# Substitutions in an antibody Fv directed at an AsnC family regulator

An aspartate lay at the centre of the site, in a loop joining a helix to a strand, where its charge stood out among neighbouring leucine and valine side chains. It belonged to an AsnC family transcriptional regulator from Pseudomonadota, whose sequence here may represent a single domain. The binder was an antibody Fv. All structures and effects on binding were computed from a modelled interface, not measured.

Target sequence: MDELNRKMLALLQLDGRMSIADLANALKVSRATVKTRLDRLVAEGEITGFSVQLKSALSPHAVRAVMMLEIEGKPSNSLIVRLRAMPEVLAVHSTNGRWDFIVEIGTESLESFDHTIKAIRLLDSVSLSETSIKLTTHKSHA

Starting Fv: VH: QVQLVQSGAEVAKPGTSVKLSCKASGYSKFNFYFQWVKQRPGQGLEWIGTIDPENGNTGYAQKFQGKATLTADKSSKTVYMHLSSLASEDSAVYYCARSGSKYTLTMGYWGQGTSVTVSS VL: DIVMTQSHLSMSTSLGDPVSITCKASQDIDSDVAWYQQKPGQSPRRLIYSAALRSIGVPDRFTGSGAGTDFTFTISSVQAEDLAVYYCQQALTLPITFGGGTKLEIK

Here is the predicted structure of the unmutated complex.
Amino acid sequence: MDELNRKMLALLQLDGRMSIADLANALKVSRATVKTRLDRLVAEGEITGFSVQLKSALSPHAVRAVMMLEIEGKPSNSLIVRLRAMPEVLAVHSTNGRWDFIVEIGTESLESFDHTIKAIRLLDSVSLSETSIKLTTHKSHA
Amino acid sequence: QVQLVQSGAEVAKPGTSVKLSCKASGYSKFNFYFQWVKQRPGQGLEWIGTIDPENGNTGYAQKFQGKATLTADKSSKTVYMHLSSLASEDSAVYYCARSGSKYTLTMGYWGQGTSVTVSS
Amino acid sequence: DIVMTQSHLSMSTSLGDPVSITCKASQDIDSDVAWYQQKPGQSPRRLIYSAALRSIGVPDRFTGSGAGTDFTFTISSVQAEDLAVYYCQQALTLPITFGGGTKLEIK
Repeated sequence: MDELNRKMLALLQLDGRMSIADLANALKVSRATVKTRLDRLVAEGEITGFSVQLKSALSPHAVRAVMMLEIEGKPSNSLIVRLRAMPEVLAVHSTNGRWDFIVEIGTESLESFDHTIKAIRLLDSVSLSETSIKLTTHKSHA
Repeated sequence: QVQLVQSGAEVAKPGTSVKLSCKASGYSKFNFYFQWVKQRPGQGLEWIGTIDPENGNTGYAQKFQGKATLTADKSSKTVYMHLSSLASEDSAVYYCARSGSKYTLTMGYWGQGTSVTVSS
Repeated sequence: DIVMTQSHLSMSTSLGDPVSITCKASQDIDSDVAWYQQKPGQSPRRLIYSAALRSIGVPDRFTGSGAGTDFTFTISSVQAEDLAVYYCQQALTLPITFGGGTKLEIK
């Protein structure tokens, strides 16, 4: 990763909608140079995608929660695959200590949330769960 | 993996009692629900009762109230079913089963079954 | 008590053909149903739980569907080893109840 690409990525992390022209001006290079490098970063998987940041009322994941799971025995690949297949599951992390997994959950309603946590708890090997809904977010990094 | 091993076949006289065992081994935490299921020859599955081995709480089908008593021993990871006042209709295969998750009543693991024959 | 009804005591099919076995609950049980296979002389084995989730090690040809009161268990391509009695079970509440069973015969 050279310095030009690093600077371009930093600009796009602040404003993913910067035009080729704006990037070229900020980086002091030609538009052709920006396009070639940006296309390569995307093609090579250095840029995995672009997204929007939404306020909570517009988000399909208005209800956010963290679910802790304790698993009987060794975690199976089947459990992880099933968790990853659920659209309401935003992230699955193995963790150290008391719990085996942290599951990040986002749903559009409390009804959908209740359905989601029930569906996860029924999965084979789940021996204990604890779920906390995120109420007020006091600090967040993107 | 979890395995359930049941005690051997029983032959008993009418009016006596029998105590069946079901030992959990493998990665079992022994805090999941255990179930007992009856099956007479050529018949379907009939639920007897459930025990929570963490606290000893039980639930029974109405038909088996007073007939079956479920207990658990955490130190040996063994669940027991005591059948009292045996009669010919108690002749069956008895299965123990355990839930796959702590939060479900479905039976993810099954023992091999114990045959009970009540004869004079 | 929630009554689970399997309307067919037996069903006959040919190797490689699909088959569907139905189960009806006497009241809404959401998706709290499991399907068990019992081969001759063996213990039951749970194939499906939560209406549609396969147990570990269960081949893809076994599927489940339905919600509420009407549930279906399907074998997409019947194999010789699928000769068994199939039972549904509601998991919503005590007392736990099973369907009467459907014997799959392979012609």

Residues were numbered sequentially along each chain, without an antibody numbering scheme. In the starting model, heavy-chain CDR-H3 ran alongside target residues Ser125 to Ser129, while CDR-H1 faced the target's Glu70 and Glu72. Light-chain framework and CDR-L2 residues met the target's Arg82, Leu123 and the central Asp124. Each design was built on the best one so far, the incumbent, and compared with it.

## Heavy-chain Y27G + S101H + light-chain I56P

Heavy-chain Tyr27, in CDR-H1, rested on the target's Gly73. Heavy-chain Ser101, in CDR-H3, hydrogen-bonded to the target backbone at Arg121 and Val126 and lay against Leu122, while light-chain Ile56 grazed the target's Ser76 and Ser78. Together, the substitutions were predicted to render the binder far less potent at binding the target, and the starting Fv remained the incumbent.

No reliable bound arrangement emerged. Histidine may have been too bulky for a place where serine reached the target backbone, although either accompanying substitution could have contributed.

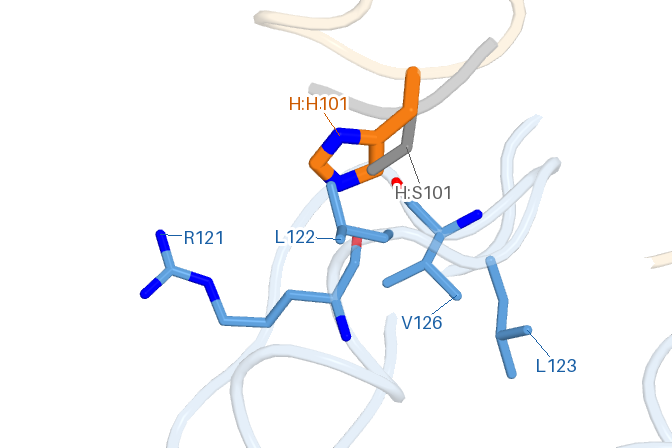
Heavy-chain S101H beside target Arg121, Leu122, Leu123 and Val126, with the old side chain in gray, the new one in orange and target residues in blue. In every panel, a dashed line is a polar contact in that particular model; the text counts only contacts that most of the models share.

## Heavy-chain K102I + Y103L + light-chain L53N

In CDR-H3, heavy-chain Lys102 formed a main-chain hydrogen bond with the target's Val126 and contacted Ser127. Heavy-chain Tyr103 lay across the target's Arg121, Val126, Leu128 and Ser129, bonding to the backbone of the last. Light-chain Leu53 only brushed the target's Arg82 and Leu123. If these substitutions were made, the model suggested, binding would be severely compromised, so the incumbent stood.

The variant could not be placed on the target with confidence. Leucine lacks tyrosine's broad ring and hydroxyl, a plausible cause that this combination could not isolate.

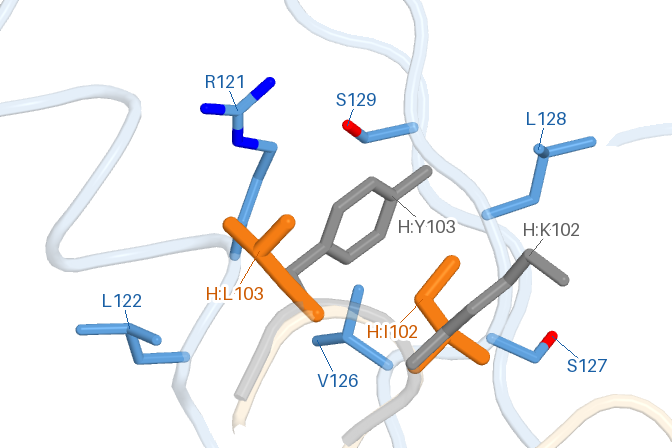
Heavy-chain Y103L + K102I, laid onto the earlier design's pose, with target Arg121, Leu122 and Val126 to Ser129.

## Heavy-chain F32I + light-chain Y49M + R54D

Heavy-chain Phe32, in CDR-H1, sat against the target's Glu72, Val126 and Ser127. Light-chain framework Tyr49 hydrogen-bonded to the target's Arg82 and the backbone of Asp124, and covered Leu123 and Asp124. The backbone of light-chain Arg54 also bonded to that arginine. Predicted binding with these substitutions worsened sharply, and none was retained.

Again the model found no dependable placement. Removing aromatic rings from both chains, while reversing a charge in CDR-L2, may have disturbed too much of the interface at once.

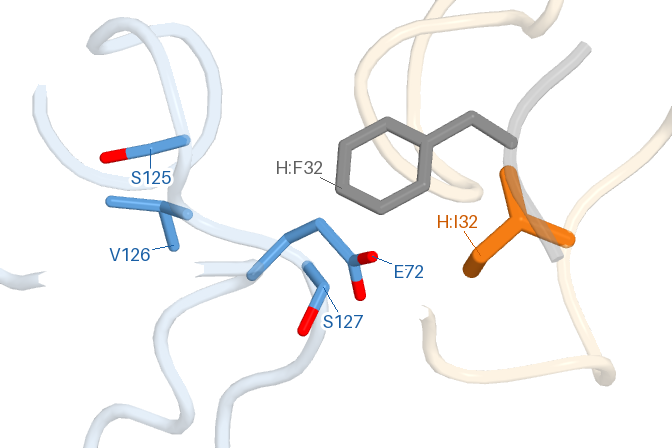
Heavy-chain F32I with target Glu72, Ser125, Val126 and Ser127.

## Heavy-chain G108A + light-chain D30G + A52S

Heavy-chain Gly108 in CDR-H3, light-chain Asp30 in CDR-L1 and light-chain Ala52 in CDR-L2 all lacked persistent contact with the target. Once this variant was considered, binding was expected to increase, and it became the incumbent.

Heavy-chain Ala108 just reached the target's Asp124, while the new light-chain residues stayed clear of the target. Elsewhere, light-chain Tyr49 and Ser50 settled against the target's Leu122. Alanine restricts a backbone more than glycine and may have steadied CDR-H3, but no single substitution could be credited.

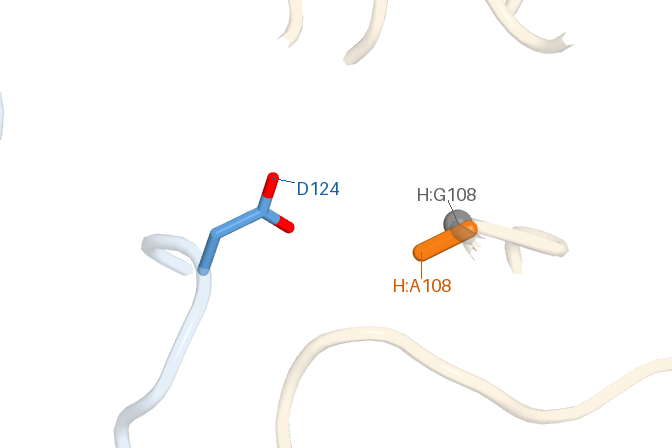
Heavy-chain G108A with target Asp124.

## Heavy-chain T104S

Heavy-chain Thr104, in CDR-H3, made only glancing contact with the target's Leu122. T104S was predicted to render the binder more potent, and it was carried forward into the new incumbent.

Serine touched the leucine just as lightly. Light-chain Asp32, however, gained a salt bridge with the target's Lys118, while light-chain Tyr49 and Ser50 lost their packing on Leu122. Removing a methyl group may have let the Fv settle slightly differently against this helix, though the local contact did not explain the gain.

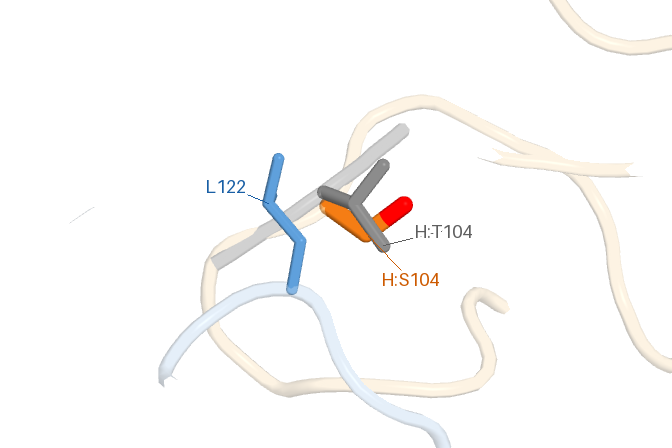
Heavy-chain T104S with target Leu122.

## Heavy-chain K102P + Y103L + L105Y

Heavy-chain Lys102 still paired with the backbone of the target's Val126, and heavy-chain Tyr103 had added a hydrogen bond to the target's Ser129 side chain. Heavy-chain Leu105 had no lasting target contact. If these CDR-H3 substitutions were made, binding would probably be heavily compromised, and the incumbent was kept.

On the heavy chain, Pro102 touched the target's Ser127 but lost the main-chain bond, Leu103 reached only the target's Arg121, and Tyr105 engaged nothing. Heavy-chain Phe32 and Ser101 both lost contact with the target's Val126, although heavy-chain Asn31 gained a bond to the Ser127 backbone. Proline has no amide hydrogen and leucine covers less surface than tyrosine, so the pair probably loosened the loop from the target strand.

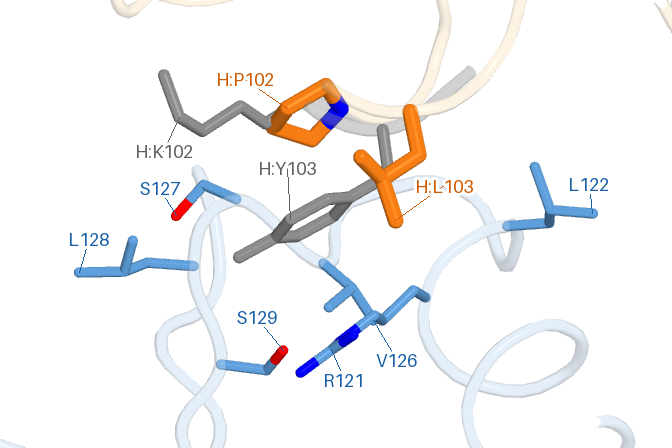
Heavy-chain Y103L + K102P with target Arg121, Leu122 and Val126 to Ser129.

## Heavy-chain Y27R + N31L + S104D

In the incumbent, heavy-chain Tyr27, Asn31 and Ser104 skimmed the target's Glu72, Ser127 and Leu122, respectively. Modelled binding with these substitutions worsened greatly, and they were discarded.

The new side chains packed more closely, on the target's Gly73, Ser127 and Leu122. However, heavy-chain Arg27 approached the target's Lys74, and heavy-chain Asp104 approached its Asp124. Heavy-chain Ser101 traded its bond to the target's Val126 for packing, and heavy-chain Tyr103 withdrew from Val126 and Leu128. Repulsion between like charges may have outweighed the gains, which included hydrogen bonds from heavy-chain Lys29 to the target's Ile71 and Ser127.

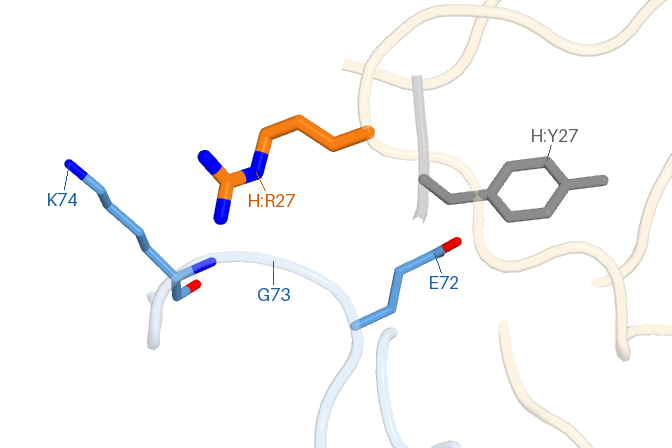
Heavy-chain Y27R with target Glu72, Gly73 and Lys74.

## Heavy-chain K102P + Y103L + A108S

Heavy-chain Lys102 and Tyr103 lay along the target from Val126 to Ser129, and heavy-chain Ala108 lightly touched its Asp124. For this variant, binding was expected to fall far below that of the incumbent, which stayed in place.

Heavy-chain Ser108 gained a hydrogen bond to the target's Asp124, but the losses around Val126 and Ser129 recurred. Their appearance with different third substitutions implicated K102P + Y103L, without separating the two.

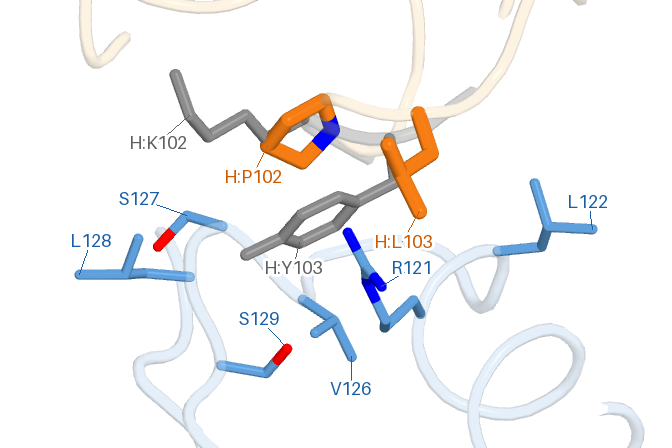
Heavy-chain Y103L + K102P with target Arg121, Leu122 and Val126 to Ser129.

## Heavy-chain F32V + S101G + light-chain Y49F

Heavy-chain Phe32 and Ser101 both engaged the target's Val126, by packing and hydrogen bonding respectively, while light-chain Tyr49 bonded to the target's Arg82 and Asp124. The substitutions were predicted to render the binder much less potent and were not adopted.

Heavy-chain Val32 fell short of the target, and heavy-chain Gly101 merely brushed its Ser125 and Val126. Light-chain Phe49 lay on the target's Arg82 and Leu123 but made no hydrogen bonds. Light-chain Leu53 lost the packing it had acquired on Arg82, while light-chain Ile56 moved onto the target's Ser78. The loss of a ring and both hydroxyls probably mattered, in unknown proportions.

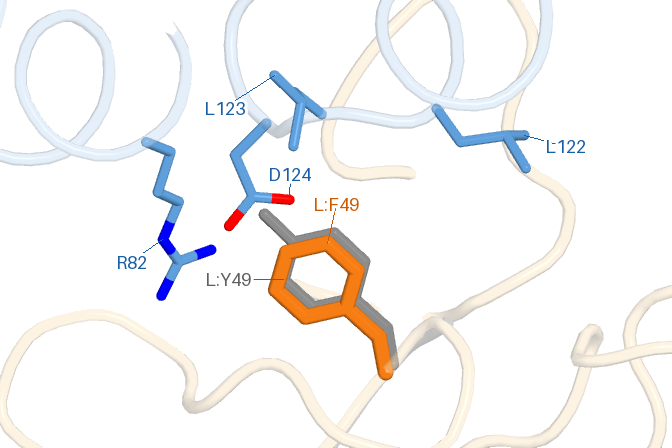
Light-chain Y49F with target Arg82, Leu122, Leu123 and Asp124.

## Heavy-chain R98K

Heavy-chain Arg98, at the base of CDR-H3, formed a salt bridge with the target's Glu72. If R98K were made, binding would probably be compromised, so arginine was retained.

Lysine preserved the salt bridge, and heavy-chain Ser28 added a hydrogen bond to the same glutamate, leaving the decline unexplained by the contacts. Arginine's flat guanidinium group may have fitted the carboxylate, or supported the loop, better than lysine's amine.

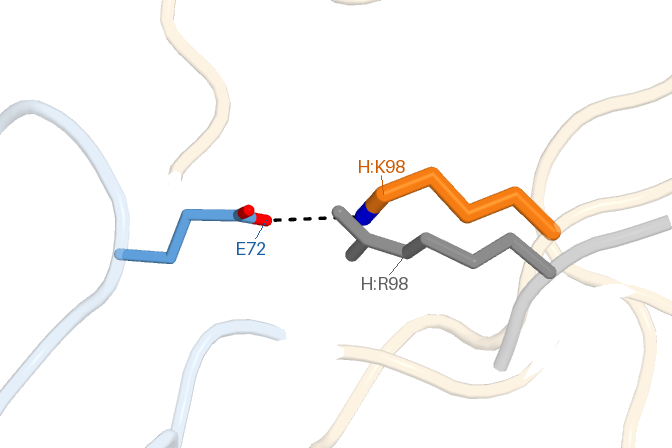
Heavy-chain R98K with target Glu72.

## Light-chain Y49P

Light-chain Tyr49 spanned the target's Arg82, Leu123 and Asp124. Predicted binding with Y49P worsened drastically, and the incumbent was unchanged.

Proline made no sustained contact, and light-chain Leu53 also came away from the target's Arg82. New packing of heavy-chain Phe32 on the target's Ser125, and of light-chain Ile56 on its Ser78, evidently did not compensate. Besides removing the ring and hydroxyl, proline may have distorted the framework leading into CDR-L2.

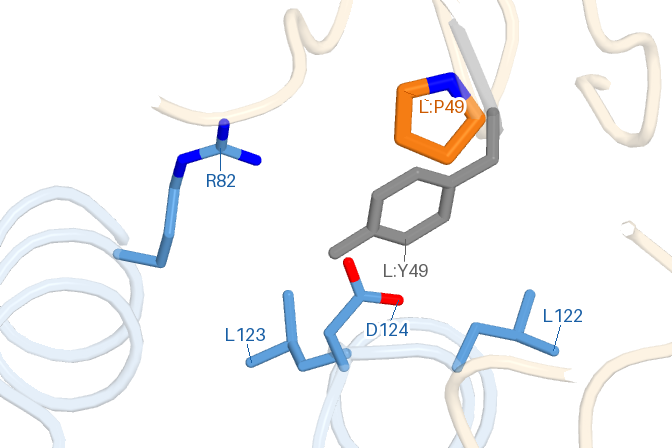
Light-chain Y49P with target Arg82, Leu122, Leu123 and Asp124.

## Heavy-chain K29N

Heavy-chain Lys29, in CDR-H1, formed a salt bridge with the target's Glu70. With K29N, binding was expected to stay about level with the incumbent, which was kept.

Asparagine only grazed the target's Glu70, Glu72 and Ser127, and heavy-chain Phe32 lost its packing on the target's Val126. The salt bridge therefore seemed dispensable, perhaps because water competes well for such charges at the rim of an interface.

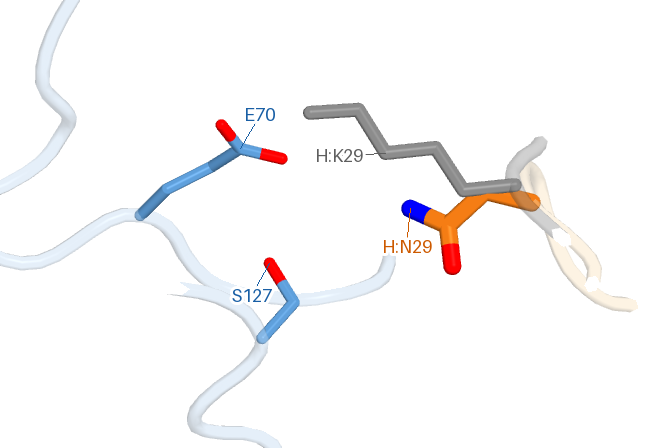
Heavy-chain K29N with target Glu70 and Ser127.

## Heavy-chain K29E

Here the same lysine, paired with the target's Glu70, was exchanged for glutamate. K29E was predicted to render the binder less potent and was set aside.

The new carboxylate lay close to that of the target's Glu70. Heavy-chain Phe32 again left the target's Val126, but that loss and the missing salt bridge had been tolerated with asparagine, making charge repulsion the likelier cause.

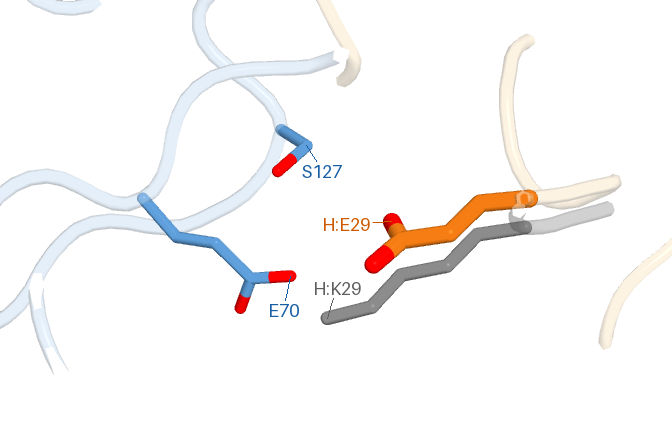
Heavy-chain K29E with target Glu70 and Ser127.

## Light-chain Y49L

Light-chain Tyr49 combined packing on the target's Leu123 and Asp124 with hydrogen bonds to Arg82 and the Asp124 backbone. If Y49L were made, binding would probably be compromised, and tyrosine stayed.

Leucine gave up these contacts and scarcely reached the target's Leu122, while light-chain Ile56 shifted onto its Ser78. A hydrophobic side chain alone appeared insufficient. The predicted penalty was smaller than with proline, possibly because leucine left the backbone undisturbed.

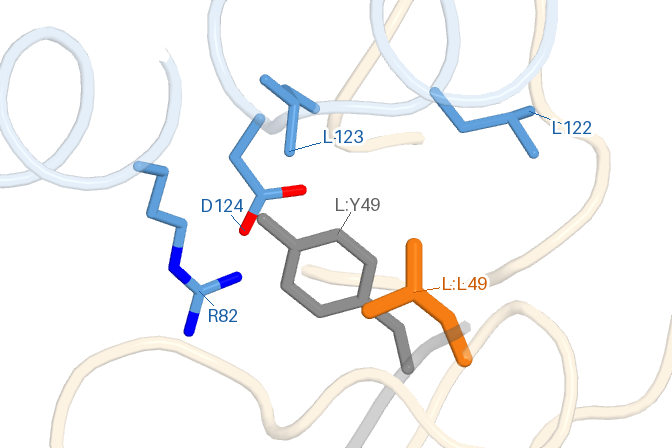
Light-chain Y49L with target Arg82, Leu122, Leu123 and Asp124.

## Heavy-chain F34Y + N57K + light-chain D32L

Heavy-chain Phe34 in CDR-H1 and Asn57 in CDR-H2 had no regular contact with the target, whereas light-chain Asp32 in CDR-L1 formed a salt bridge with its Lys118. Modelled binding with these substitutions held roughly steady, and the incumbent was not replaced.

Neither new heavy-chain residue engaged the target. Light-chain Leu32 lost the salt bridge and just touched the target's Leu122. Unless the other substitutions masked a cost, this bridge contributed little and was unlikely to explain the earlier benefit of T104S.

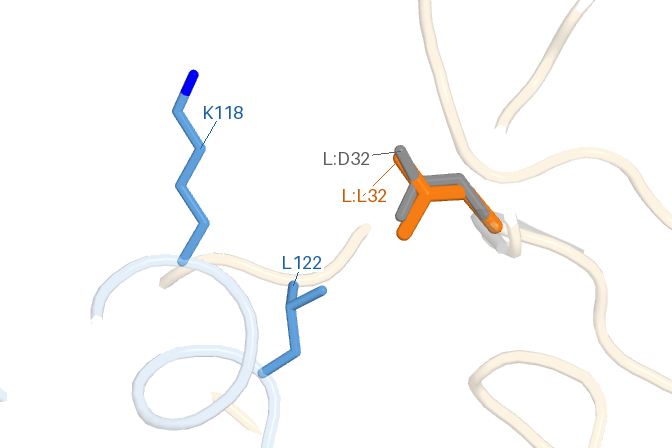
Light-chain D32L with target Lys118 and Leu122.

## The resulting Fv and the requirements of the site

The best design carried heavy-chain T104S + G108A and light-chain D30G + A52S. It was predicted to bind far better than the starting Fv, through a confidently modelled interface.

Final Fv: VH: QVQLVQSGAEVAKPGTSVKLSCKASGYSKFNFYFQWVKQRPGQGLEWIGTIDPENGNTGYAQKFQGKATLTADKSSKTVYMHLSSLASEDSAVYYCARSGSKYSLTMAYWGQGTSVTVSS VL: DIVMTQSHLSMSTSLGDPVSITCKASQDIGSDVAWYQQKPGQSPRRLIYSASLRSIGVPDRFTGSGAGTDFTFTISSVQAEDLAVYYCQQALTLPITFGGGTKLEIK

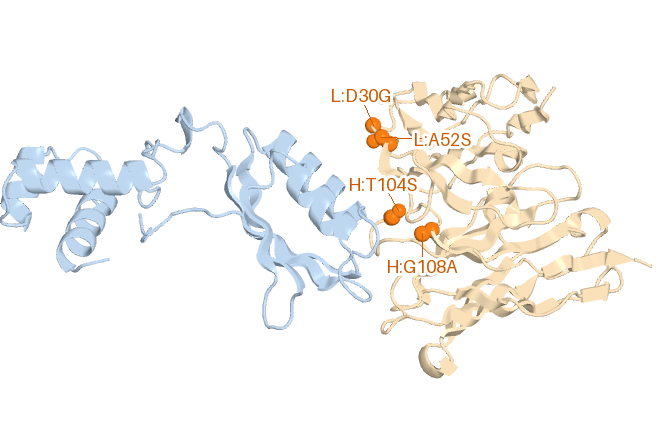
The whole final complex, with the target in pale blue, the binder in pale orange and side chains that differ from the start as orange spheres.

The predictions favored preserving the heavy-chain segment that followed the target's Ser125 to Ser129: main-chain pairing at Gly100 and Lys102, a small hydroxyl side chain at Ser101 and a broad, hydrogen-bonding ring at Tyr103, with the aromatic Phe32 alongside. Evidence for these positions came from contacts and combined substitutions. Single substitutions supported tyrosine at light-chain 49, facing the target's Arg82 and Asp124, and arginine over lysine at heavy-chain 98, facing its Glu72. Light-chain Arg46 also paired with Asp124 but was never varied.

At the periphery, the predictions preferred serine to threonine at heavy-chain 104 and tolerated loss of the salt bridges to the target's Glu70 and Lys118. They disfavored an acidic residue facing Glu70 and proline at light-chain 49. Less certainly, they also argued against like charges near the target's Lys74 or Asp124, and against proline and leucine together at heavy-chain 102 and 103. Overall, they favored an intact core of aromatic packing and backbone hydrogen bonds, with small adjustments around it.